Tuning an antibody Fv against a cyanovirin-N domain

The target is a cyanovirin-N domain-containing protein from Mycosphaerellales fungi, possibly just one domain of it. The site lies mostly on strands carrying Tyr13, Asp15, Thr19, Glu23 and Arg33, with Arg10 and Asn11 in a neighbouring loop. All structures and binding effects here are predictions, and none has been measured.

Target: MAGNFHGSSRNVYLDGRSTLVAECADVNGHHHRTAIDLNDCLTNTNGSLHWARGGNFAASARHIQLFDNGNGLEAELGDGRGGWKHNRINLNERISNDNGRLVML

Starting design: VH: EVQLQQSGAELVRPGASVKLSCTTSGFTGTLLFVHWVKQRPEQGLEWIGRLIPVSKNTKYDPKFQGKATITVDTSSNTAYLHLSSLTSEDTAVYYCDGEFQGSVGDYWGPGTSVTVSS VL: DIVMTQSPSSLTVTTGEKVTMTCKSSQSITDSKDGVNYLTWYQQKPGQSPKLLIYWASTRASGVPDRFTGSGSGTDFTLSISGVQAEDLAVYYCQNDYKTNYTFGAGTKLELK

Predicted structure:
């Protein structure tokens, strides 16, 4: 099920390496500042980025940044063998706005 | 109304450390952002830094790097400011300023006075 | 980081007068995508902690009287008080709240004759 947080959010940015911050609209259209730690949402499996609660992806990542106005996250992920693989993920796949609060579906 | 409570006044000697606390009273929401702000006698407001409790990610004004450490206990909605290697320049009132889920705007604590004297 | 410059540093007025004070940022604090102005005004009365007065440049916080009006965009912001009251004696601070930047201006002190 798609999360689609970005469609009801503004001022989307990455704070530090893994904290997604946004102003998300509640059911009445009022915006609330909210944050979610993407380390609680994403993991690195042998150089590939996947959704997983508590995955702590940033521990083996570099060049972490948002792209596409905060719809996506990109990073280079260590493959466990000294190599690095470039990854992109659409945050809207699982990040949702729950009445002004960022959550992972 | 959300109210923040701060720890009591501190009288300390140069070179000592102090840990100040900031906690909620009667509030039911989640602490989303906490800032600490310094105000020297008859001076303006100086932003020290802030912590995002969900990730514990911090950011500090460069002038407070190595001086200040912000931590949080999310189970009790209590934030802390640790100040190290105190000098007379650290004599000030220290405010916490919190943003909470489900609330509009921010809320300031009453301040904690820290006096550093020999 | 973004420097916030307030002027004047102080004002002395009689109750009932209109006052205007300014806050300028060294860079735009208007988000280009959403057009929101990330400028906050605080009121600090003598012996008290700061209280939120206006956020997003022009939105009054809950309980703030209509005589307080915020305006501006980009780098130039204004706080106006129409019909100053005795309880408005305070220092007024502007703050940048754009993304990760949280800088304060030096304040404008409002005094009554």
């Amino acid at each position: 099920m798609a999360g689609n947080f970005h469609g009801s959010s503004r001022n989307v940015y990455l704070d530090g390496r893994s904290t997604l911050v946004a102003e998300c609209a509640d059911v009445n259209g009022h915006h609330h500042r909210t944050a979610i730690d993407l380390n609680d949402c994403l993991t690195n499996t042998n150089g590939s980025l996947h959704w997983a609660r508590g995955g702590n992806f940033a521990a083996s990542a570099r060049h972490i940044q948002l792209f596409d106005n905060g719809n996506g996250l990109e990073a280079e992920l260590g493959d466990g063998r000294g190599g690095w693989k470039h990854n992109r993920i659409n945050l809207n796949e699982r990040i949702s706005n729950d009445n002004g609060r960022l959550v992972m579906l | 109304e959300v109210q923040l409570q701060q720890s009591g006044a501190e009288l300390v000697r140069p070179g000592a450390s102090v840990k100040l606390s900031c906690t909620t009273s009667g509030f039911t929401g989640t602490l989303l952002f906490v800032h600490w702000v310094k105000q020297r006698p008859e001076q303006g407001l100086e932003w020290i830094g802030r912590l995002i409790p969900v990730s514990k990610n911090t950011k500090y004004d460069p002038k407070f790097q190595g001086k200040a450490t912000i931590t949080v206990d999310t189970s009790s909605n209590t934030a802390y400011l640790h100040l190290s290697s105190l000098t007379s320049e650290d004599t000030a009132v220290y405010y916490c300023d919190g943003e909470f889920q489900g609330s509009v705007g921010d809320y300031w604590g009453p301040g904690t006075s820290v006096t550093v004297s020999s | 980081d973004i420097v916030m410059t307030q002027s004047p540093s102080s004002l002395t007025v009689t109750t009932g007068e209109k006052v205007t004070m300014t806050c300028k940022s060294s860079q735009s604090i208007t988000d280009s995508k959403d057009g929101v102005n990330y400028l906050t005004w605080y009121q600090q009365k003598p012996g008290q902690s700061p209280k939120l007065l206006i956020y997003w440049a022009s939105t009054r916080a809950s309980g703030v009287p209509d005589r307080f009006t915020g305006s501006g965009s980009g780098t130039d912001f204004t706080l106006s008080i129409s019909g100053v009251q005795a309880e408005d004696l305070a220092v007024y601070y502007c703050q940048n709240d754009y993304k990760t930047n949280y800088t304060f201006g030096a304040g404008t002190k409002l005094e009554l004759k």

Numbering runs sequentially along each chain, not by an antibody scheme. Binder residues are marked VH or VL, and unmarked residues are the target's. Each trial is built on and compared with the best design so far.

In the first trial, VH N57G with VL Y38F/T100S appears to have little effect on predicted binding. VH Gly57 gives up the hydrogen bonds to Asp15, VL Phe38 keeps its ring packing but lacks the hydroxyl that bonded to Glu23, and VL Ser100 still touches Tyr13. New contacts, including a salt bridge from VL Asp34 to Arg10, may offset the losses. The starting design stays.

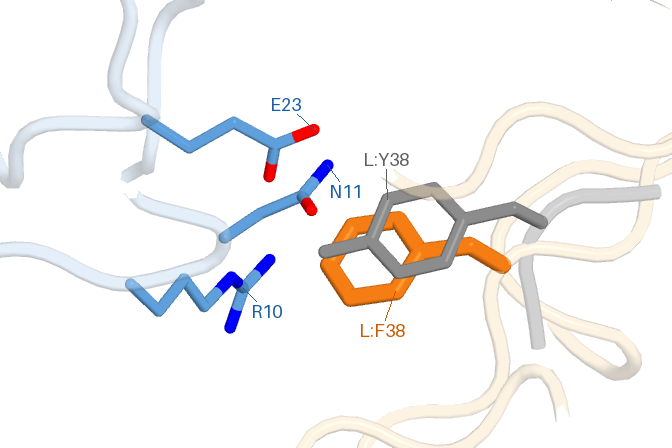
VL Y38F near Arg10, Asn11 and Glu23, with the old side chain gray, the new one orange and target residues blue. Only one of the repeated predictions is pictured each time, with dashes for its possible hydrogen bonds; only those that persist from model to model count as bonds in the text.

With VH S55W and VL Y98W, predicted binding goes down. In CDR-H2, VH Trp55 reaches Ala35, Ile36 and Asp40 but loses the serine's hydrogen bond to Thr19, while VL Trp98 settles against Asn11. VH Ile52 and VH Asn57 each lose a contact too, so the bulk may unsettle this loop. Neither substitution is kept.

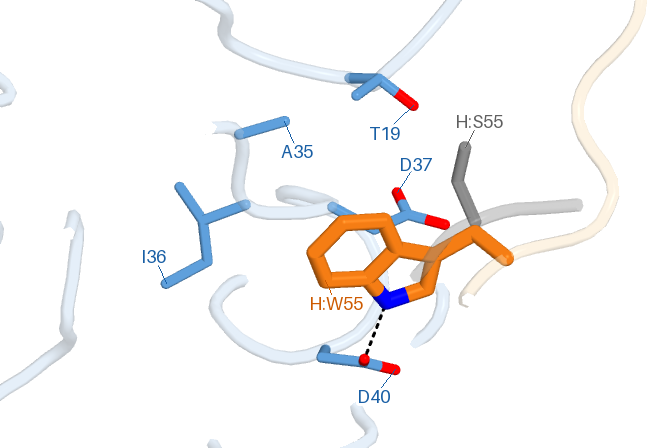
VH S55W with Thr19, Ala35, Ile36, Asp37 and Asp40.

Here's what VH L32Q with VL D31R does: it raises predicted affinity. VH Leu32 only grazed Arg33, whereas the glutamine hydrogen-bonds to Thr34 and the Ala35 backbone. An amide plausibly suits these polar groups better than a hydrocarbon. VL Arg31 packs against Asn11, which the aspartate hardly reached. Both carry forward.

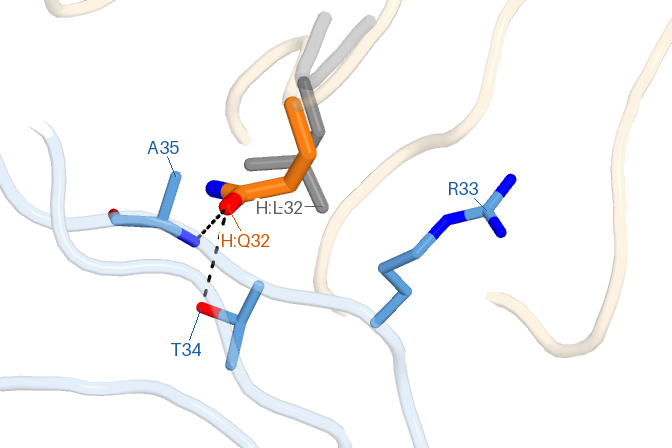
VH L32Q beside Arg33, Thr34 and Ala35.

In silico, VH G105Y with VL K99E should lower affinity. VH position 105 makes no lasting contact either way, and VL position 99 merely trades a faint touch on Asn11 for one on Tyr13. The contacts don't explain the drop, and the pair is set aside.

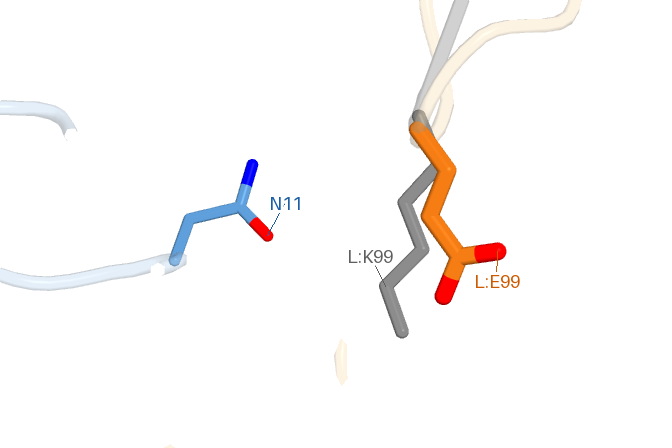
VL K99E near Asn11.

The sequence containing VH Q32L/Q101R and VL R31D is predicted to bind about as tightly as the best design so far. The two reversions remove the bonds to Thr34 and Ala35 and the VL Arg31 contact. VH Arg101 packs against the target's Arg101, as the glutamine did, but brings like charges together. Regained packing on Arg10 and Tyr13 may compensate, though the tie is hard to read. Nothing carries forward.

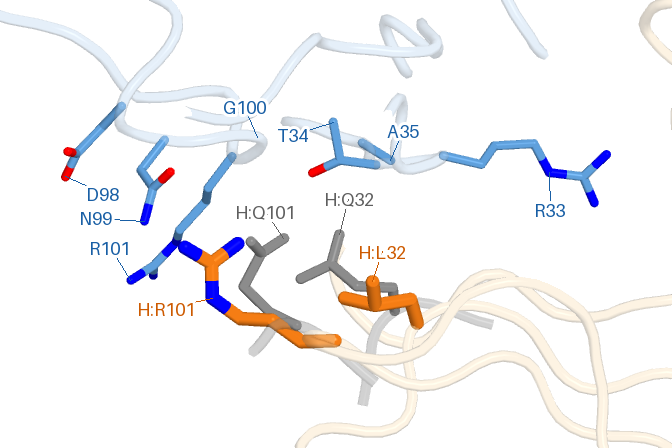
VH Q101R and VH Q32L with Arg33, Thr34, Ala35 and Arg101.

The model says VH F33M/R50L/S103T greatly weakens the interface, leaving no reliable pose. VH Phe33 had covered Val21, Arg33 and Thr34, VH Arg50 had a salt bridge to Asp15, and VH Ser103 only brushed His32. Losing the ring or the charge pair seems the likeliest cause, and all three are dropped.

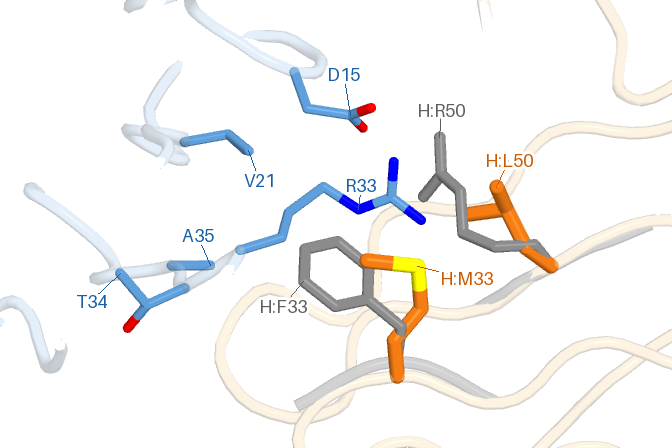
VH F33M and VH R50L overlaid on the earlier pose, near Asp15, Val21, Arg33 and Thr34.

VH Q101I with VL Y38N/K99E appears to improve predicted binding. VH Ile101 keeps the packing on Arg101. The smaller VL Asn38 lets go of Glu23 but still bonds to Asn11, and VL Glu99 now rests on Tyr13. VL Arg31 and VL Asp34 gain hydrogen bonds to the Val12 and Asn11 backbone, suggesting that CDR-L1 sits better. All three are kept, including VL K99E, which fared differently in other company.

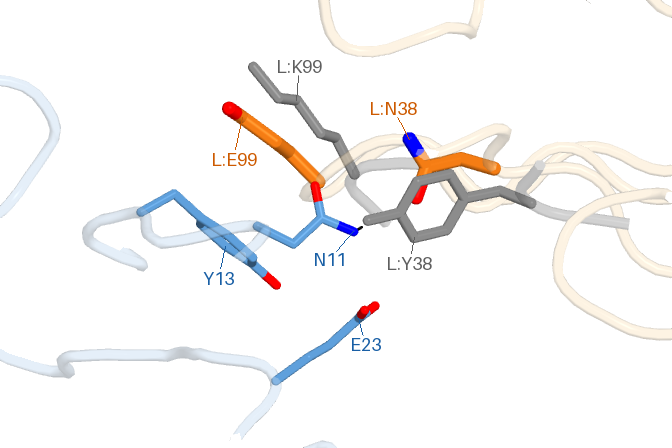
VL Y38N/K99E with Asn11, Tyr13 and Glu23.

For VH H35W/S55K with VL V36D, predicted binding falls sharply and no trustworthy pose emerges. VH His35 had no steady contact, so tryptophan there may disturb the antibody itself. Lysine replaces the small VH Ser55 that bonded to Thr19, and aspartate puts a charge where VL Val36 packed on Arg10 and Asn11. Any could be responsible, and none is kept.

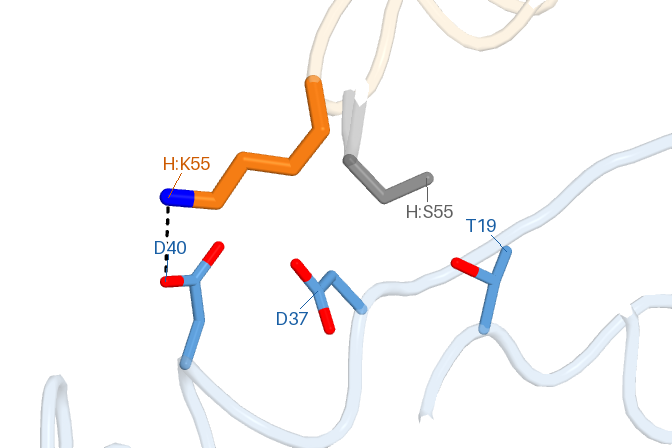
VH S55K near Thr19, Asp37 and Asp40.

What VH F33L/V104T with VL D34Y does is cut predicted affinity severely, again without a dependable pose. The substitutions remove the VH Phe33 ring, add polarity where VH Val104 met His32, and replace the VL Asp34 that bonded to the Asn11 backbone. Tyrosine may be too large for that spot. The set is discarded.

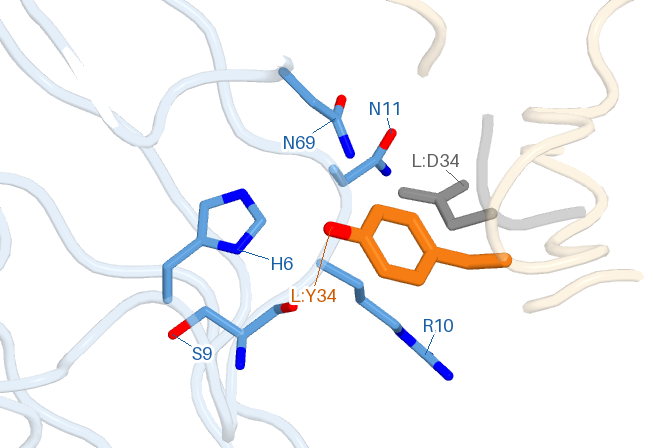
VL D34Y overlaid on the earlier pose, near Arg10, Asn11 and Asn69.

In silico, VH Q32L with VL N38Y/N101Q should lower affinity substantially. VH Leu32 packs on Arg33 and Thr34 but cannot hydrogen-bond, and VH Phe33 slips off Val21 and Thr34. VL Tyr38 regains Glu23 while VL Arg31 loses Val12, and VL position 101 stays out of contact. Recovering Glu23 apparently cannot cover the losses, so the best design so far stands.

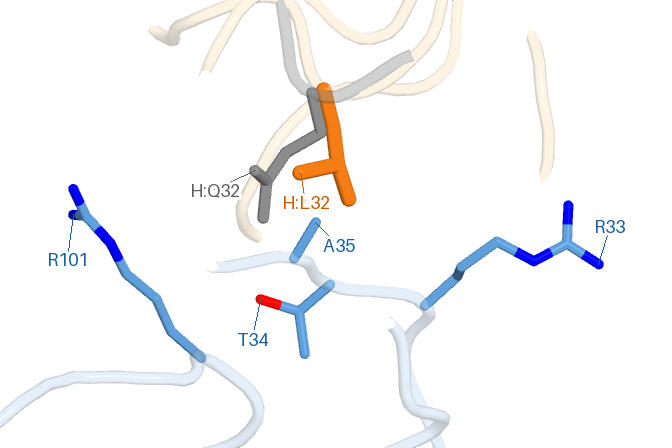
VH Q32L with Arg33, Thr34, Ala35 and Arg101.

The sequence containing VH F33L and VL D34Y/N38Y is predicted to bind far more loosely, with no credible pose. It again loses the ring over Val21 and Arg33 and the aspartate at Asn11, and enlarges VL position 38. VH Val104 is intact this time, so VH V104T is not needed for such a collapse. These substitutions are also dropped.

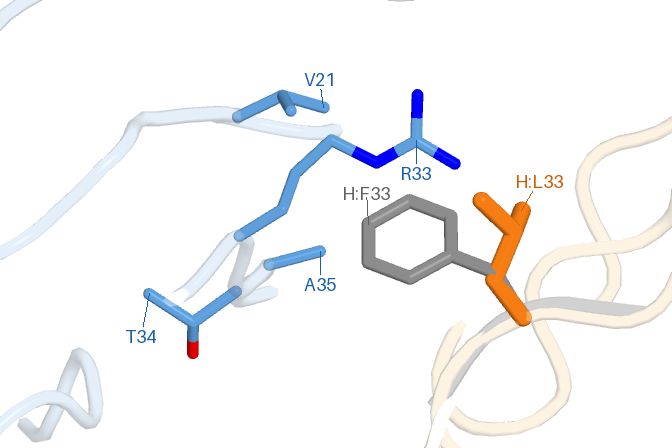
VH F33L overlaid on the earlier pose, beside Val21, Arg33, Thr34 and Ala35.

The model says VH G105Y with VL K33S/Y102F strengthens the interface. In CDR-L3, VL Phe102 packs on Arg33, which the tyrosine only skimmed, and VH Glu99 gains packing there too. Flat rings commonly suit arginine, so this is a plausible source of the gain. VL Ser33 keeps the Asn69 contact while shedding a positive charge, and VH Tyr105 still makes no steady contact. All three carry forward, with the credit unresolved.

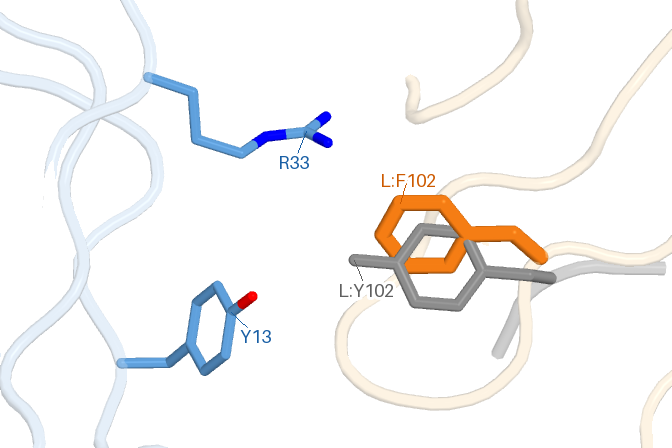
VL Y102F with Tyr13 and Arg33.

VL S33L/D34A/E99D appears to impair predicted binding badly, and the pose becomes uncertain. Leucine adds bulk where VL Ser33 met Asn69, alanine removes the VL Asp34 carboxylate beside the Asn11 backbone, and aspartate shortens the side chain that lay on Tyr13. If VL position 34 is to blame, excess size is not the only way to spoil it. None is retained.

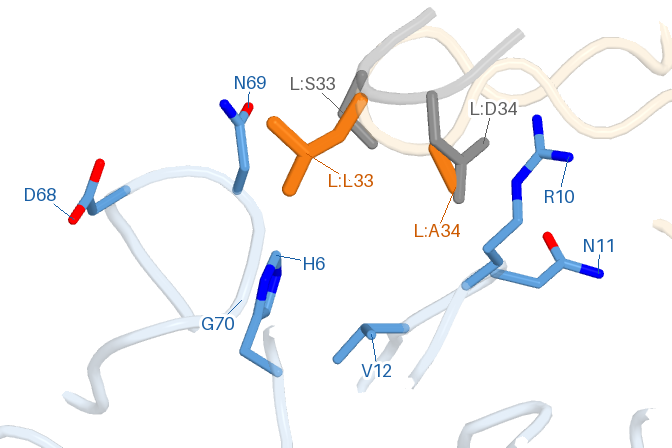
VL S33L/D34A overlaid on the earlier pose, near Arg10, Asn11, Val12 and Asn69.

With VH I52Y and VL D34W, predicted binding drops steeply and no convincing pose is found. VH Ile52 had fitted against Asp15 and Thr19, and VL Asp34 had bonded to Arg10 and Asn11. Large rings may crowd either place, and both are left behind.

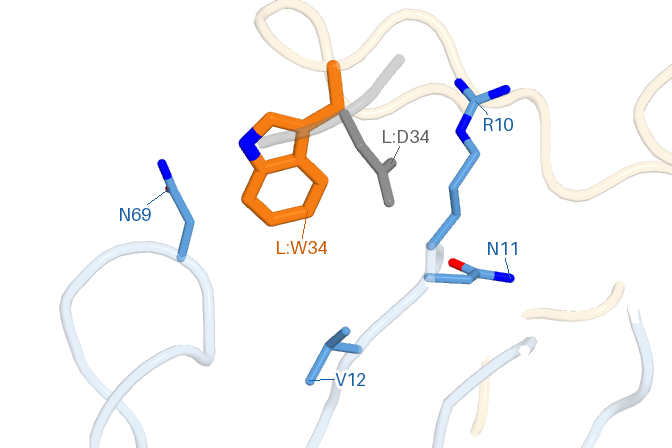
VL D34W overlaid on the earlier pose, near Arg10, Asn11, Val12 and Asn69.

As for VH Q32S/I101Q with VL R31D, it lowers predicted affinity a great deal. VH Ser32 seems too short to keep the bonds to Thr34 and Ala35, and VH Gln101 contacts Arg101 where the isoleucine had come to rest on His32. VL Asp31 loses the arginine's hold on Asn11 and Tyr13, and VL Asp97 ends up near the like-charged Glu23. These are not kept.

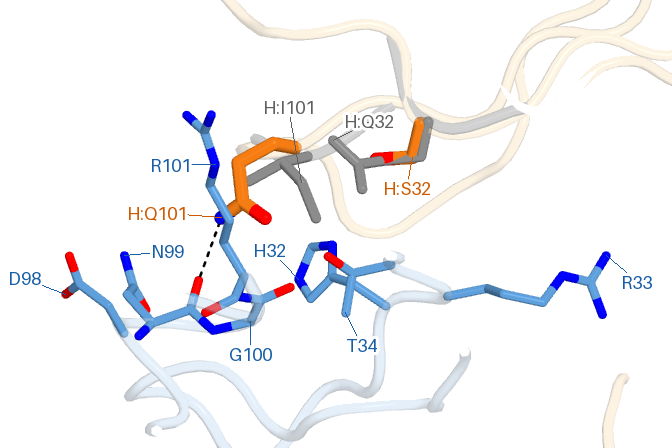
VH I101Q and VH Q32S with His32, Arg33, Thr34 and Arg101.

The overall best design therefore carries VH L32Q/Q101I/G105Y and VL D31R/K33S/Y38N/K99E/Y102F. It is predicted to bind far better than the start, with a confidently modelled interface.

Final design: VH: EVQLQQSGAELVRPGASVKLSCTTSGFTGTLQFVHWVKQRPEQGLEWIGRLIPVSKNTKYDPKFQGKATITVDTSSNTAYLHLSSLTSEDTAVYYCDGEFIGSVYDYWGPGTSVTVSS VL: DIVMTQSPSSLTVTTGEKVTMTCKSSQSITRSSDGVNNLTWYQQKPGQSPKLLIYWASTRASGVPDRFTGSGSGTDFTLSISGVQAEDLAVYYCQNDYETNFTFGAGTKLELK

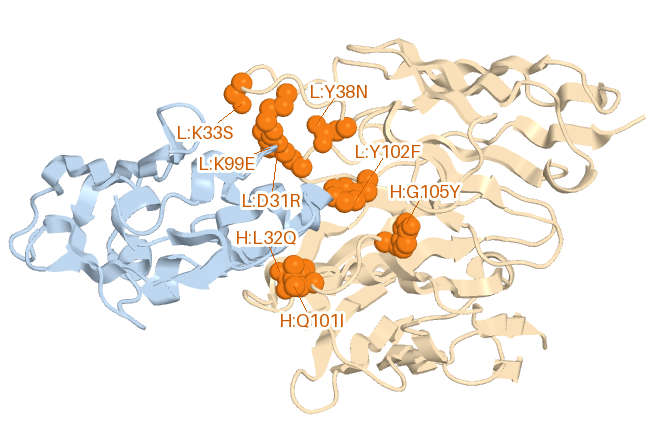
The final complex, with the target pale blue, the binder pale orange and side chains that differ from the start as orange spheres.

So what does this target want? Substitutions always came in groups, so each position's role is an inference. The predictions favor surrounding Arg33 with two acids, VH Glu99 and VL Asp97, and two rings, VH Phe33 and VL Phe102. Nearby, they favor a long hydrogen-bonding side chain, VH Gln32, for Thr34 and Ala35, and the hydrophobic VH Ile101 on His32. Asp15 and Thr19 are served by the positive VH Arg50, the aliphatic VH Ile52 and the small polar VH Ser55 and VH Asn57. Around Asn11 the preference is for polar partners, VL Arg31, VL Asp34 and VL Asn38, while VL Trp56 covers Arg10, Glu23 and His31.

The predictions argue most consistently against replacing VH Phe33 or VL Asp34, since every variant that does so loses its pose. They also discourage bulkier side chains at VH positions 52 and 55, and restoring tyrosine at VL position 38 once the surrounding residues have changed.